Mutating a nanobody against a LuxR family regulator

The surface our binder covers is mostly helical, with a short loop between helices, and it mixes hydrophobic side chains, charged ones and exposed backbone. It belongs to a LuxR family transcriptional regulator from Planctomycetota, possibly a single domain of that protein. The binder is a 113-residue nanobody.

Target sequence: MLFAADLQVFSETEWADLHRNLGLSRRQAQIVERLLCGRSDKQIAKELEVSVPTVRTHLGRLFMRFGVADRCELILHMFTCFREQCRRFECPRCM

Starting nanobody: QVQLQESGGGLVQPGGSLRLSCAASGTYVFAYLMGWYRQAPGKERELVASIGGLDRTKYAESVEGRFTISRDNVKNTLYLQMNSLKPEDTAMYYCRDIDSDSWGQGTQVTVSS

Predicted starting complex, target first:
Amino acid sequence: MLFAADLQVFSETEWADLHRNLGLSRRQAQIVERLLCGRSDKQIAKELEVSVPTVRTHLGRLFMRFGVADRCELILHMFTCFREQCRRFECPRCM
Amino acid sequence: QVQLQESGGGLVQPGGSLRLSCAASGTYVFAYLMGWYRQAPGKERELVASIGGLDRTKYAESVEGRFTISRDNVKNTLYLQMNSLKPEDTAMYYCRDIDSDSWGQGTQVTVSS
């Protein structure tokens, strides 16, 4: 049995707010959520029952949408957006 | 619904400076790829500068080193600092949310002695 850390960086409420505020499509949100949990392209493809090239096409669209260069920048950008969202919501942790 | 409002244009002498502002609503300037475009009379609209995630910036070759794109996330405002202005920079300047293809109404910049 593998002990894998379930990387859950946002609560369900925090993620729902980020998803809505960034206007992610359902498919985009499914991919970003799994990226934030540390999933590879192959794992995402398996979990969403799509091909790896399909995952990569969605990632490319996300890169263009947010003006980021790669997977690493996309992940970092999600945290940047969360921090700015938290300030705007007057989140208790940020206030 | 994305709404963008430019300001800060005007008449300036060659070598002068101007700072353009773009107040945004219905979007977050910190989240999406944002840009400044310009259109001179009789010419097509061209990208001047863009800013994306993690402050990734790009500039047209004709303005690099003279113009600086930036944003204020608290005020939700995009800026274009224009230094060392030339008559060739005379144009209507537009703010754009590139992802949503939303445009402001524009602000005129005229560089003339």

Every structure and change in binding here is computed rather than measured. Residues are numbered sequentially along each chain, not by an antibody scheme. Each mutant is made from, and compared with, the best nanobody so far, which we call the baseline.

1. What's the binding outcome of F30Y with G53P? Result: A large predicted reduction. In the starting binder, Phe30 of CDR1 rests against target Cys81 and Glu84, while Gly53 of CDR2 forms backbone hydrogen bonds with target Phe66 and Gly67. The mutant has no reliable pose. Proline lacks an amide hydrogen and restricts the backbone, so it plausibly spoils that pairing, though we cannot separate its effect from the tyrosine's.

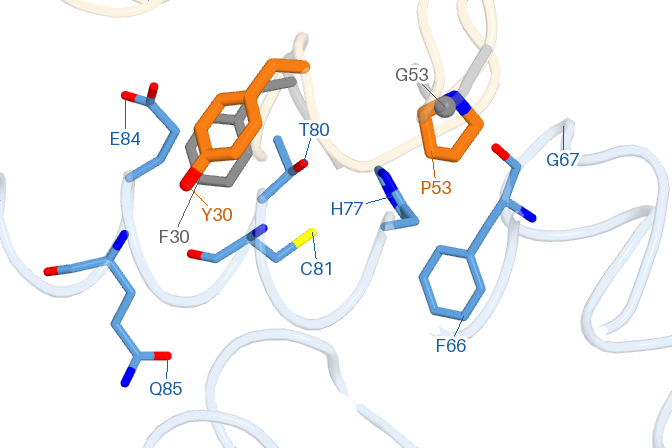
F30Y and G53P are overlaid on the baseline pose, with old side chains gray, new ones orange, and target residues including Phe66, Gly67, Cys81 and Glu84 blue. Dashes in these pictures mark polar contacts in a single prediction; a bond that most other predictions lack is treated as absent in the text.

2. Would you say A31P with S100F pushes affinity up or down? Result: Far down, by prediction. Binder Ala31 hydrogen-bonds through its backbone to target His77, whereas Ser100 in CDR3 has no lasting contact. The mutant cannot be placed with confidence. Proline may distort CDR1, but the bulky phenylalanine could also contribute.

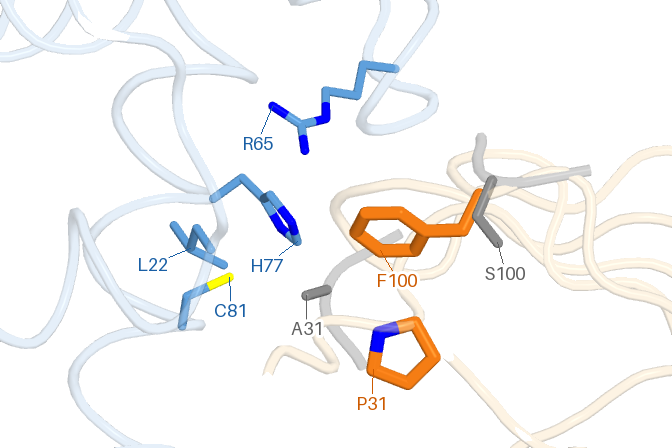
A31P and S100F are overlaid on the baseline pose near target Leu22, Arg65 and His77.

3. After Y32F, how well does this binder bind? Result: Far better than before, the prediction says. In CDR1, Tyr32 lies against target Arg65 and Phe66 and hydrogen-bonds to the backbone of target Leu22. Phe32 gives up that bond, keeps the packing and extends it to Leu22, while binder Tyr28 picks up target Asn21. A buried hydroxyl must pay for shedding its water, so this largely hydrophobic spot may prefer a plain ring. Y32F joins the baseline.

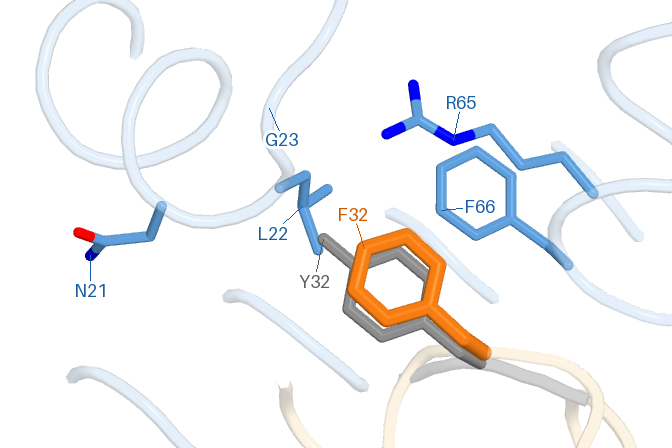
Y32F is shown with target Asn21, Leu22, Arg65 and Phe66.

4. Does L33D improve complementarity with the target? Result: No, predicted binding worsens greatly. Leu33 in CDR1 pairs its backbone with that of target Arg65 and leans on target Gly67. With aspartate, no dependable pose emerges. A likely reason is that a short, charged side chain covers this stretch of backbone poorly and is costly to bury.

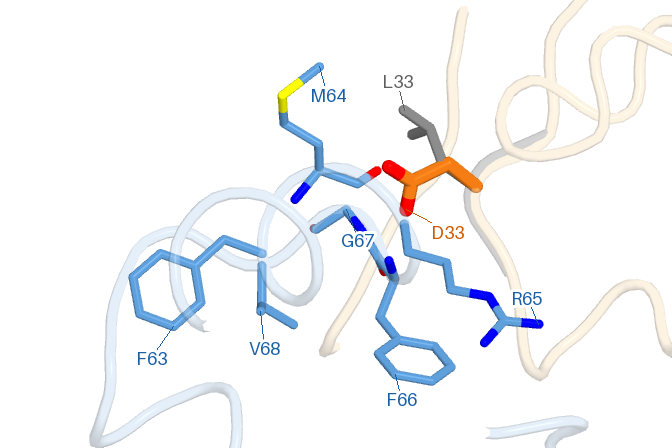
L33D is overlaid on the baseline pose beside target Arg65, Phe66 and Gly67.

5. What happens to binding with L33M and R56T? Result: A steep computed reduction. Methionine keeps position 33 hydrophobic but changes the shape presented to target Gly67. Threonine cannot replace the salt bridge from Arg56 in CDR2 to target Glu73. Either might matter, and the mutant's placement is too uncertain to reveal new contacts.

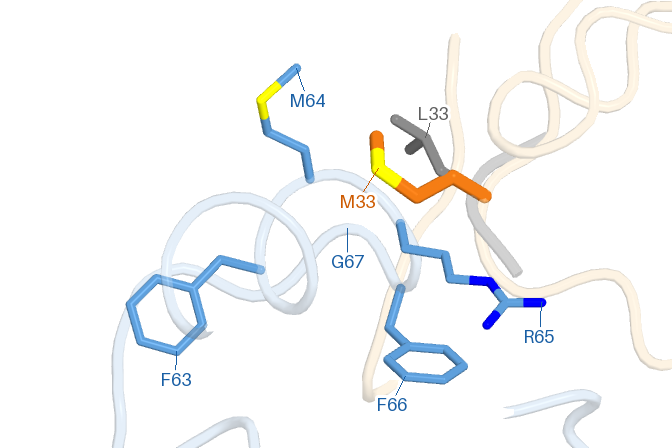
L33M is overlaid on the baseline pose near target Met64, Arg65 and Gly67.

6. In your opinion, does A31M move affinity up or down? Result: Neither direction, it seems from the prediction. Binder Met31 retains alanine's backbone bond to target His77 and reaches target Asn21, Leu22 and Cys81. However, binder Phe30 loses a contact it has in the baseline with target Arg88, and binder Phe32 leaves target Arg65. The gains and losses may cancel, and the baseline keeps alanine.

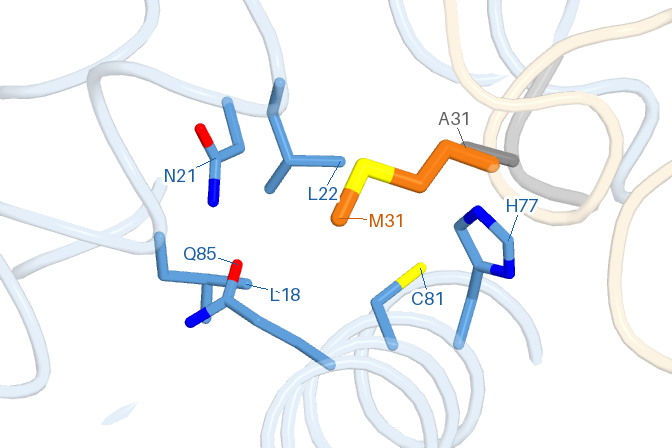
A31M is shown among target Asn21, Leu22, His77 and Cys81.

7. How well does the nanobody bind after L33E and G53E? Result: Much less well, as modelled. Binder Leu33 and Gly53 normally pair with the target backbone from Arg65 to Gly67, and the mutant finds no convincing pose. Such a close approach probably leaves little room or water for carboxylates, though the individual effects are unresolved.

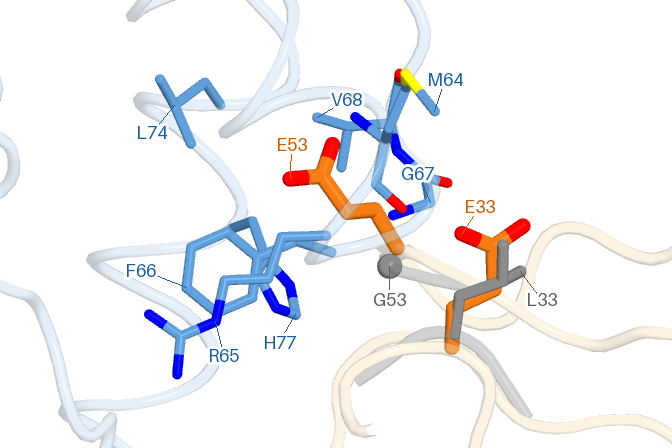
G53E and L33E are overlaid on the baseline pose along target Arg65, Phe66 and Gly67.

8. Do A31E and L33N make a better match for the target? Result: No, expected binding falls sharply. No trustworthy pose replaces the baseline's contacts with target His77, Arg65 and Gly67. Position 31 accepts the length of methionine, so glutamate's charge, the loss of leucine's hydrophobic surface, or both seem likelier causes than size alone.

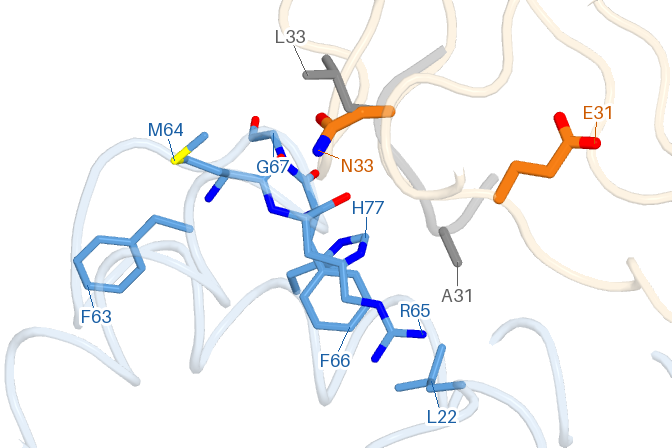
L33N and A31E are overlaid on the baseline pose near target Leu22, Arg65 and His77.

9. What's the outcome for binding of L54Y? Result: A major predicted reduction. Leu54 in CDR2 nestles against Glu73, Leu76 and His77 on a target helix. With tyrosine, the binding position becomes uncertain. A long, rigid ring may fit this surface less comfortably than a compact aliphatic group.

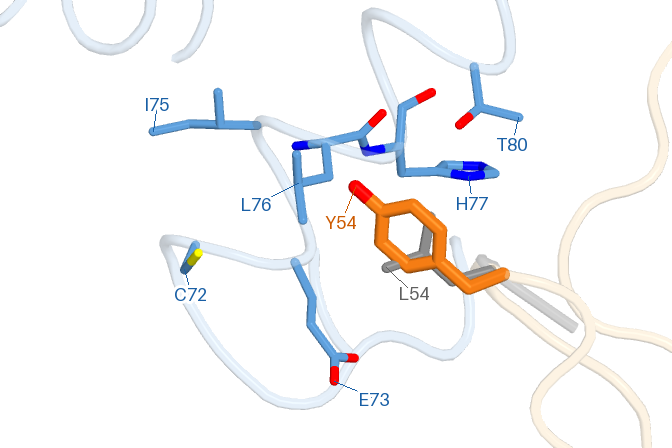
L54Y is overlaid on the baseline pose beside target Glu73, Leu76 and His77.

10. Which way would you expect G52K with D99P to push affinity? Result: Down, by a wide computed margin. Gly52 in CDR2 only grazes target Phe66 and Gly67, while Asp99 in CDR3 lies against target Arg65 and forms a salt bridge with it. The mutant yields no credible pose. Lysine may crowd the target loop and proline removes the complementary charge, so either could be responsible.

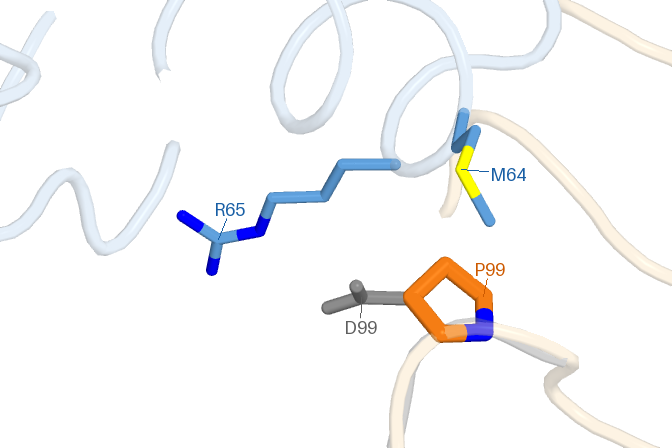
D99P is overlaid on the baseline pose by target Met64 and Arg65.

11. After L54Y and D99Q together, how well does the binder hold on? Result: Less well than before, by prediction. Binder Tyr54 keeps target Leu76 and makes a backbone hydrogen bond to target His77, but lacks leucine's packing against Glu73 and His77. Binder Gln99 touches target Met64 and Arg65, and the salt bridge to Arg65 passes to binder Asp97. Binder Phe30 also loses target Glu84 and Arg88. Lost packing may explain the decline, but it is unclear why the pair fares less badly than L54Y alone.

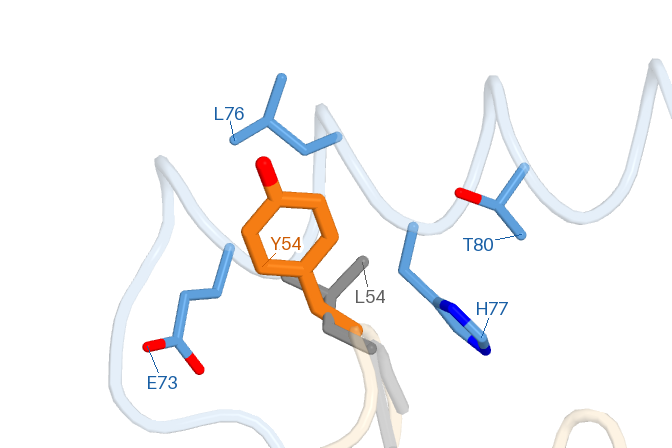
L54Y is shown with target Glu73, Leu76, His77 and Thr80.

12. Do Y28F and S100H improve complementarity at the interface? Result: Yes, predicted binding improves. In CDR1, Tyr28 contacts target Asn21, whereas Phe28 contacts both Asn21 and target Arg88, which binder Phe30 releases. Binder His100 brushes target Arg65, where serine has no steady partner. A ring lying along arginine is a plausible source of the gain, but neither mutation is tested alone. Both join Y32F in the baseline.

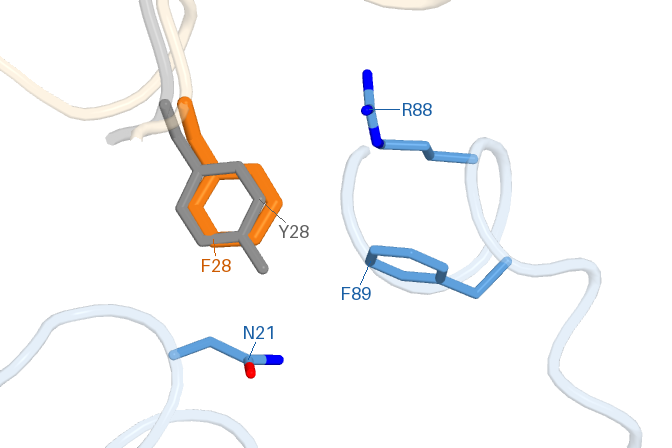
Y28F is shown with target Asn21, Arg88 and Phe89.

13. What do F30A and G52F do to binding? Result: They reduce it greatly in the model. Alanine removes the binder ring that covers target Cys81 and Glu84, while phenylalanine adds bulk where binder Gly52 skims target Phe66 and Gly67. We might infer a gap in one place and crowding in the other, but there is no reliable pose to check.

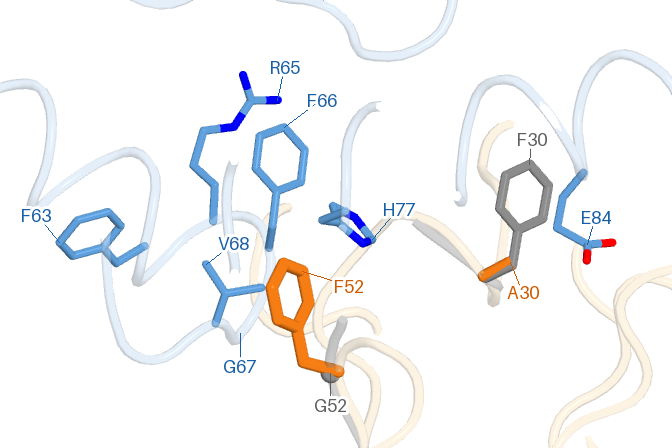
F30A and G52F are overlaid on the baseline pose near target Phe66, Gly67 and Glu84.

14. What is your view of G52N: affinity up or down? Result: Down, with a large predicted loss. Where glycine hardly meets the target, binder Asn52 hydrogen-bonds to the backbone of target Gly67. Yet binder Leu33 loses its backbone bond with target Arg65, and binder Gly53 loses those with target Phe66 and Gly67. The new bond apparently comes at the expense of more valuable backbone pairing.

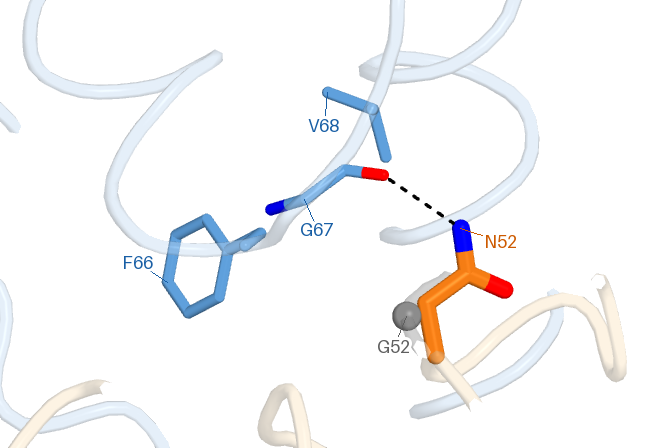
G52N is shown beside target Phe66, Gly67 and Val68.

15. With A31L and L33M, how well does this nanobody bind? Result: Far less well, as computed. Binder Leu31 keeps the bond to target His77 and adds packing against target Asn21, Leu22 and Cys81, just as methionine does there. Binder Met33 still touches target Gly67 but loses the backbone bond with target Arg65, and binder Phe28 leaves target Asn21. Since A31M is roughly neutral, suspicion falls on L33M, although a branched leucine at 31 may carry its own cost.

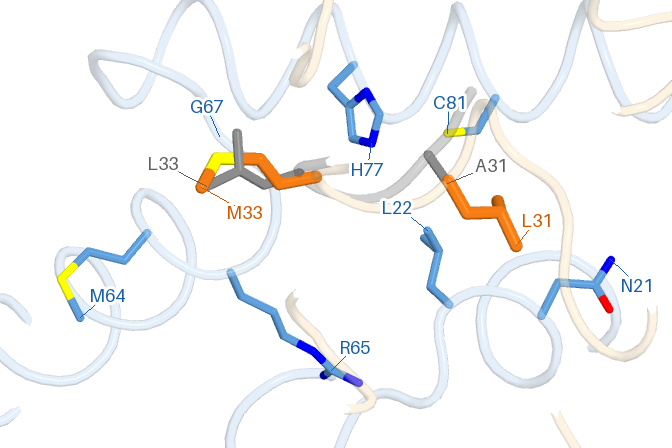
A31L and L33M are shown with target Asn21, Leu22, Arg65, Gly67 and Cys81.

16. Is the interface more complementary with G53H and L54Q? Result: No, modelled binding is much weaker. In the baseline, binder Gly53 pairs with target Phe66 and Gly67, and binder Leu54 sits against target Glu73 and Leu76. The mutant has no well-defined pose. Histidine may obstruct the backbone approach, and polar glutamine may be a poor partner for the target's leucine.

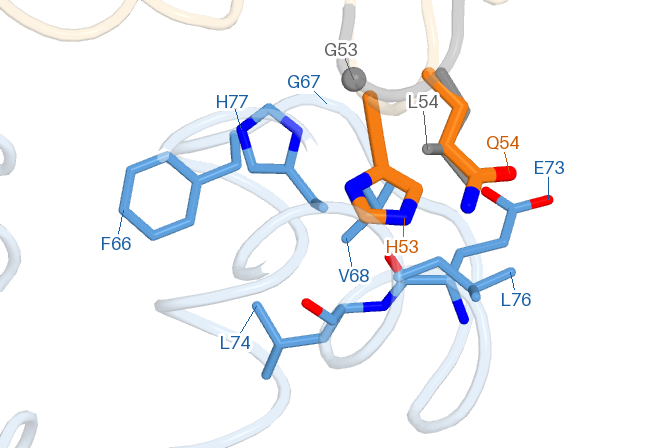
G53H and L54Q are overlaid on the baseline pose near target Phe66, Gly67, Glu73 and Leu76.

17. What's the binding outcome of L33N with R56Y? Result: A severe predicted reduction. Asparagine puts a polar amide where binder Leu33 covers target Gly67, and tyrosine removes the positive charge facing target Glu73. Both are plausible costs, but without a secure pose or either mutation alone, we cannot apportion them.

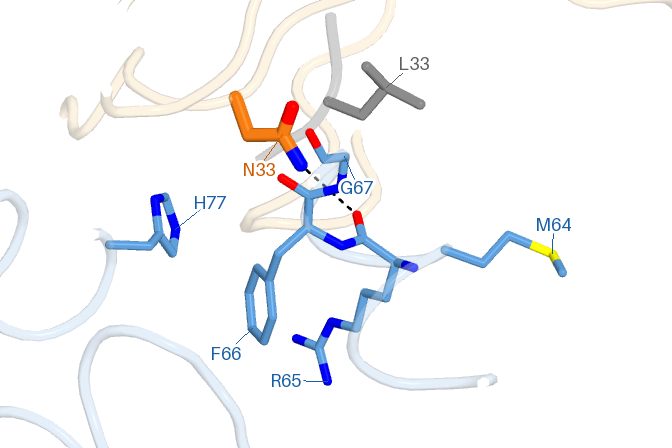
L33N is shown near target Arg65, Phe66 and Gly67.

18. Do you think L33D with L54Q raises or lowers affinity? Result: It lowers the computed affinity a great deal. The binder gives up leucines that touch target Gly67, Glu73 and Leu76, and its placement becomes unreliable. L33D is already very damaging on an earlier baseline, so we learn little about glutamine itself.

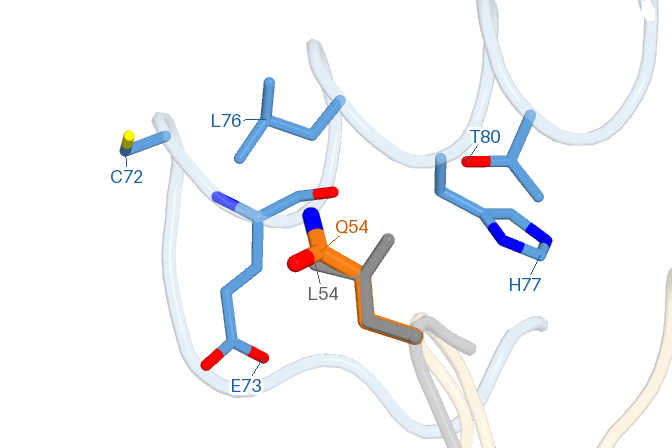
L54Q is overlaid on the baseline pose beside target Glu73, Leu76 and His77.

19. After G52M, how well does the binder bind? Result: Much less well, according to the prediction. Binder Met52 turns glycine's glancing approach to target Phe66 and Gly67 into packing against Gly67, with no evident loss elsewhere. The contacts do not explain this drop. Taken with G52N, it suggests that the position needs glycine's small size or backbone freedom.

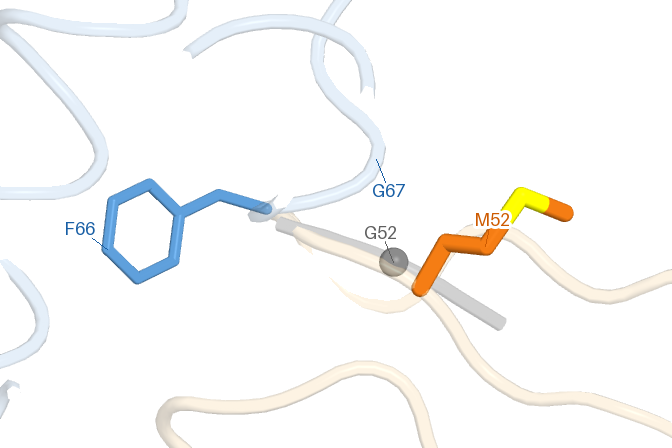
G52M is shown with target Phe66 and Gly67.

The best design overall is mutant 12, which carries Y28F, Y32F and S100H. It is predicted to bind far better than the starting nanobody, and its interface is modelled with confidence.

Final nanobody: QVQLQESGGGLVQPGGSLRLSCAASGTFVFAFLMGWYRQAPGKERELVASIGGLDRTKYAESVEGRFTISRDNVKNTLYLQMNSLKPEDTAMYYCRDIDHDSWGQGTQVTVSS

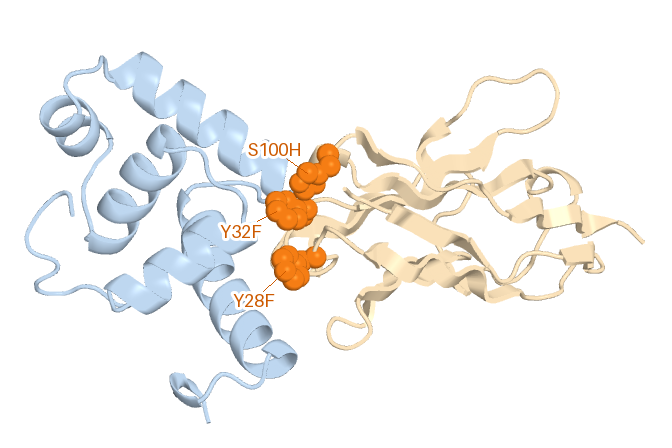
The whole final complex shows the target in pale blue and the binder in pale orange, with side chains that differ from the start as orange spheres.

So what does this target want from a binder? The predictions favor close backbone pairing with target Arg65, Phe66 and Gly67, supplied by binder Leu33 and Gly53, with glycine at 52 alongside. Around that pairing they favor hydrophobic packing. The clearest case is phenylalanine at binder position 32, against target Leu22 and Phe66. The best design also sets Phe30 against target Cys81 and Glu84, Leu54 against target Glu73 and Leu76, and Phe28 against target Asn21 and Arg88, though the benefit of Phe28 cannot be separated from that of His100.

The favored design keeps salt bridges from binder Arg56 to target Glu73 and from binder Asp99 to target Arg65, although neither binder residue is mutated alone. At binder position 31, alanine suffices for the backbone bond to target His77, and methionine brings no net gain.

The predictions argue most directly against a side chain at binder position 52, aspartate at 33 and tyrosine at 54. Every paired mutant that replaces Leu33 or Gly53 also fares poorly. They favor leaving that close approach intact, even when a larger side chain offers a new contact.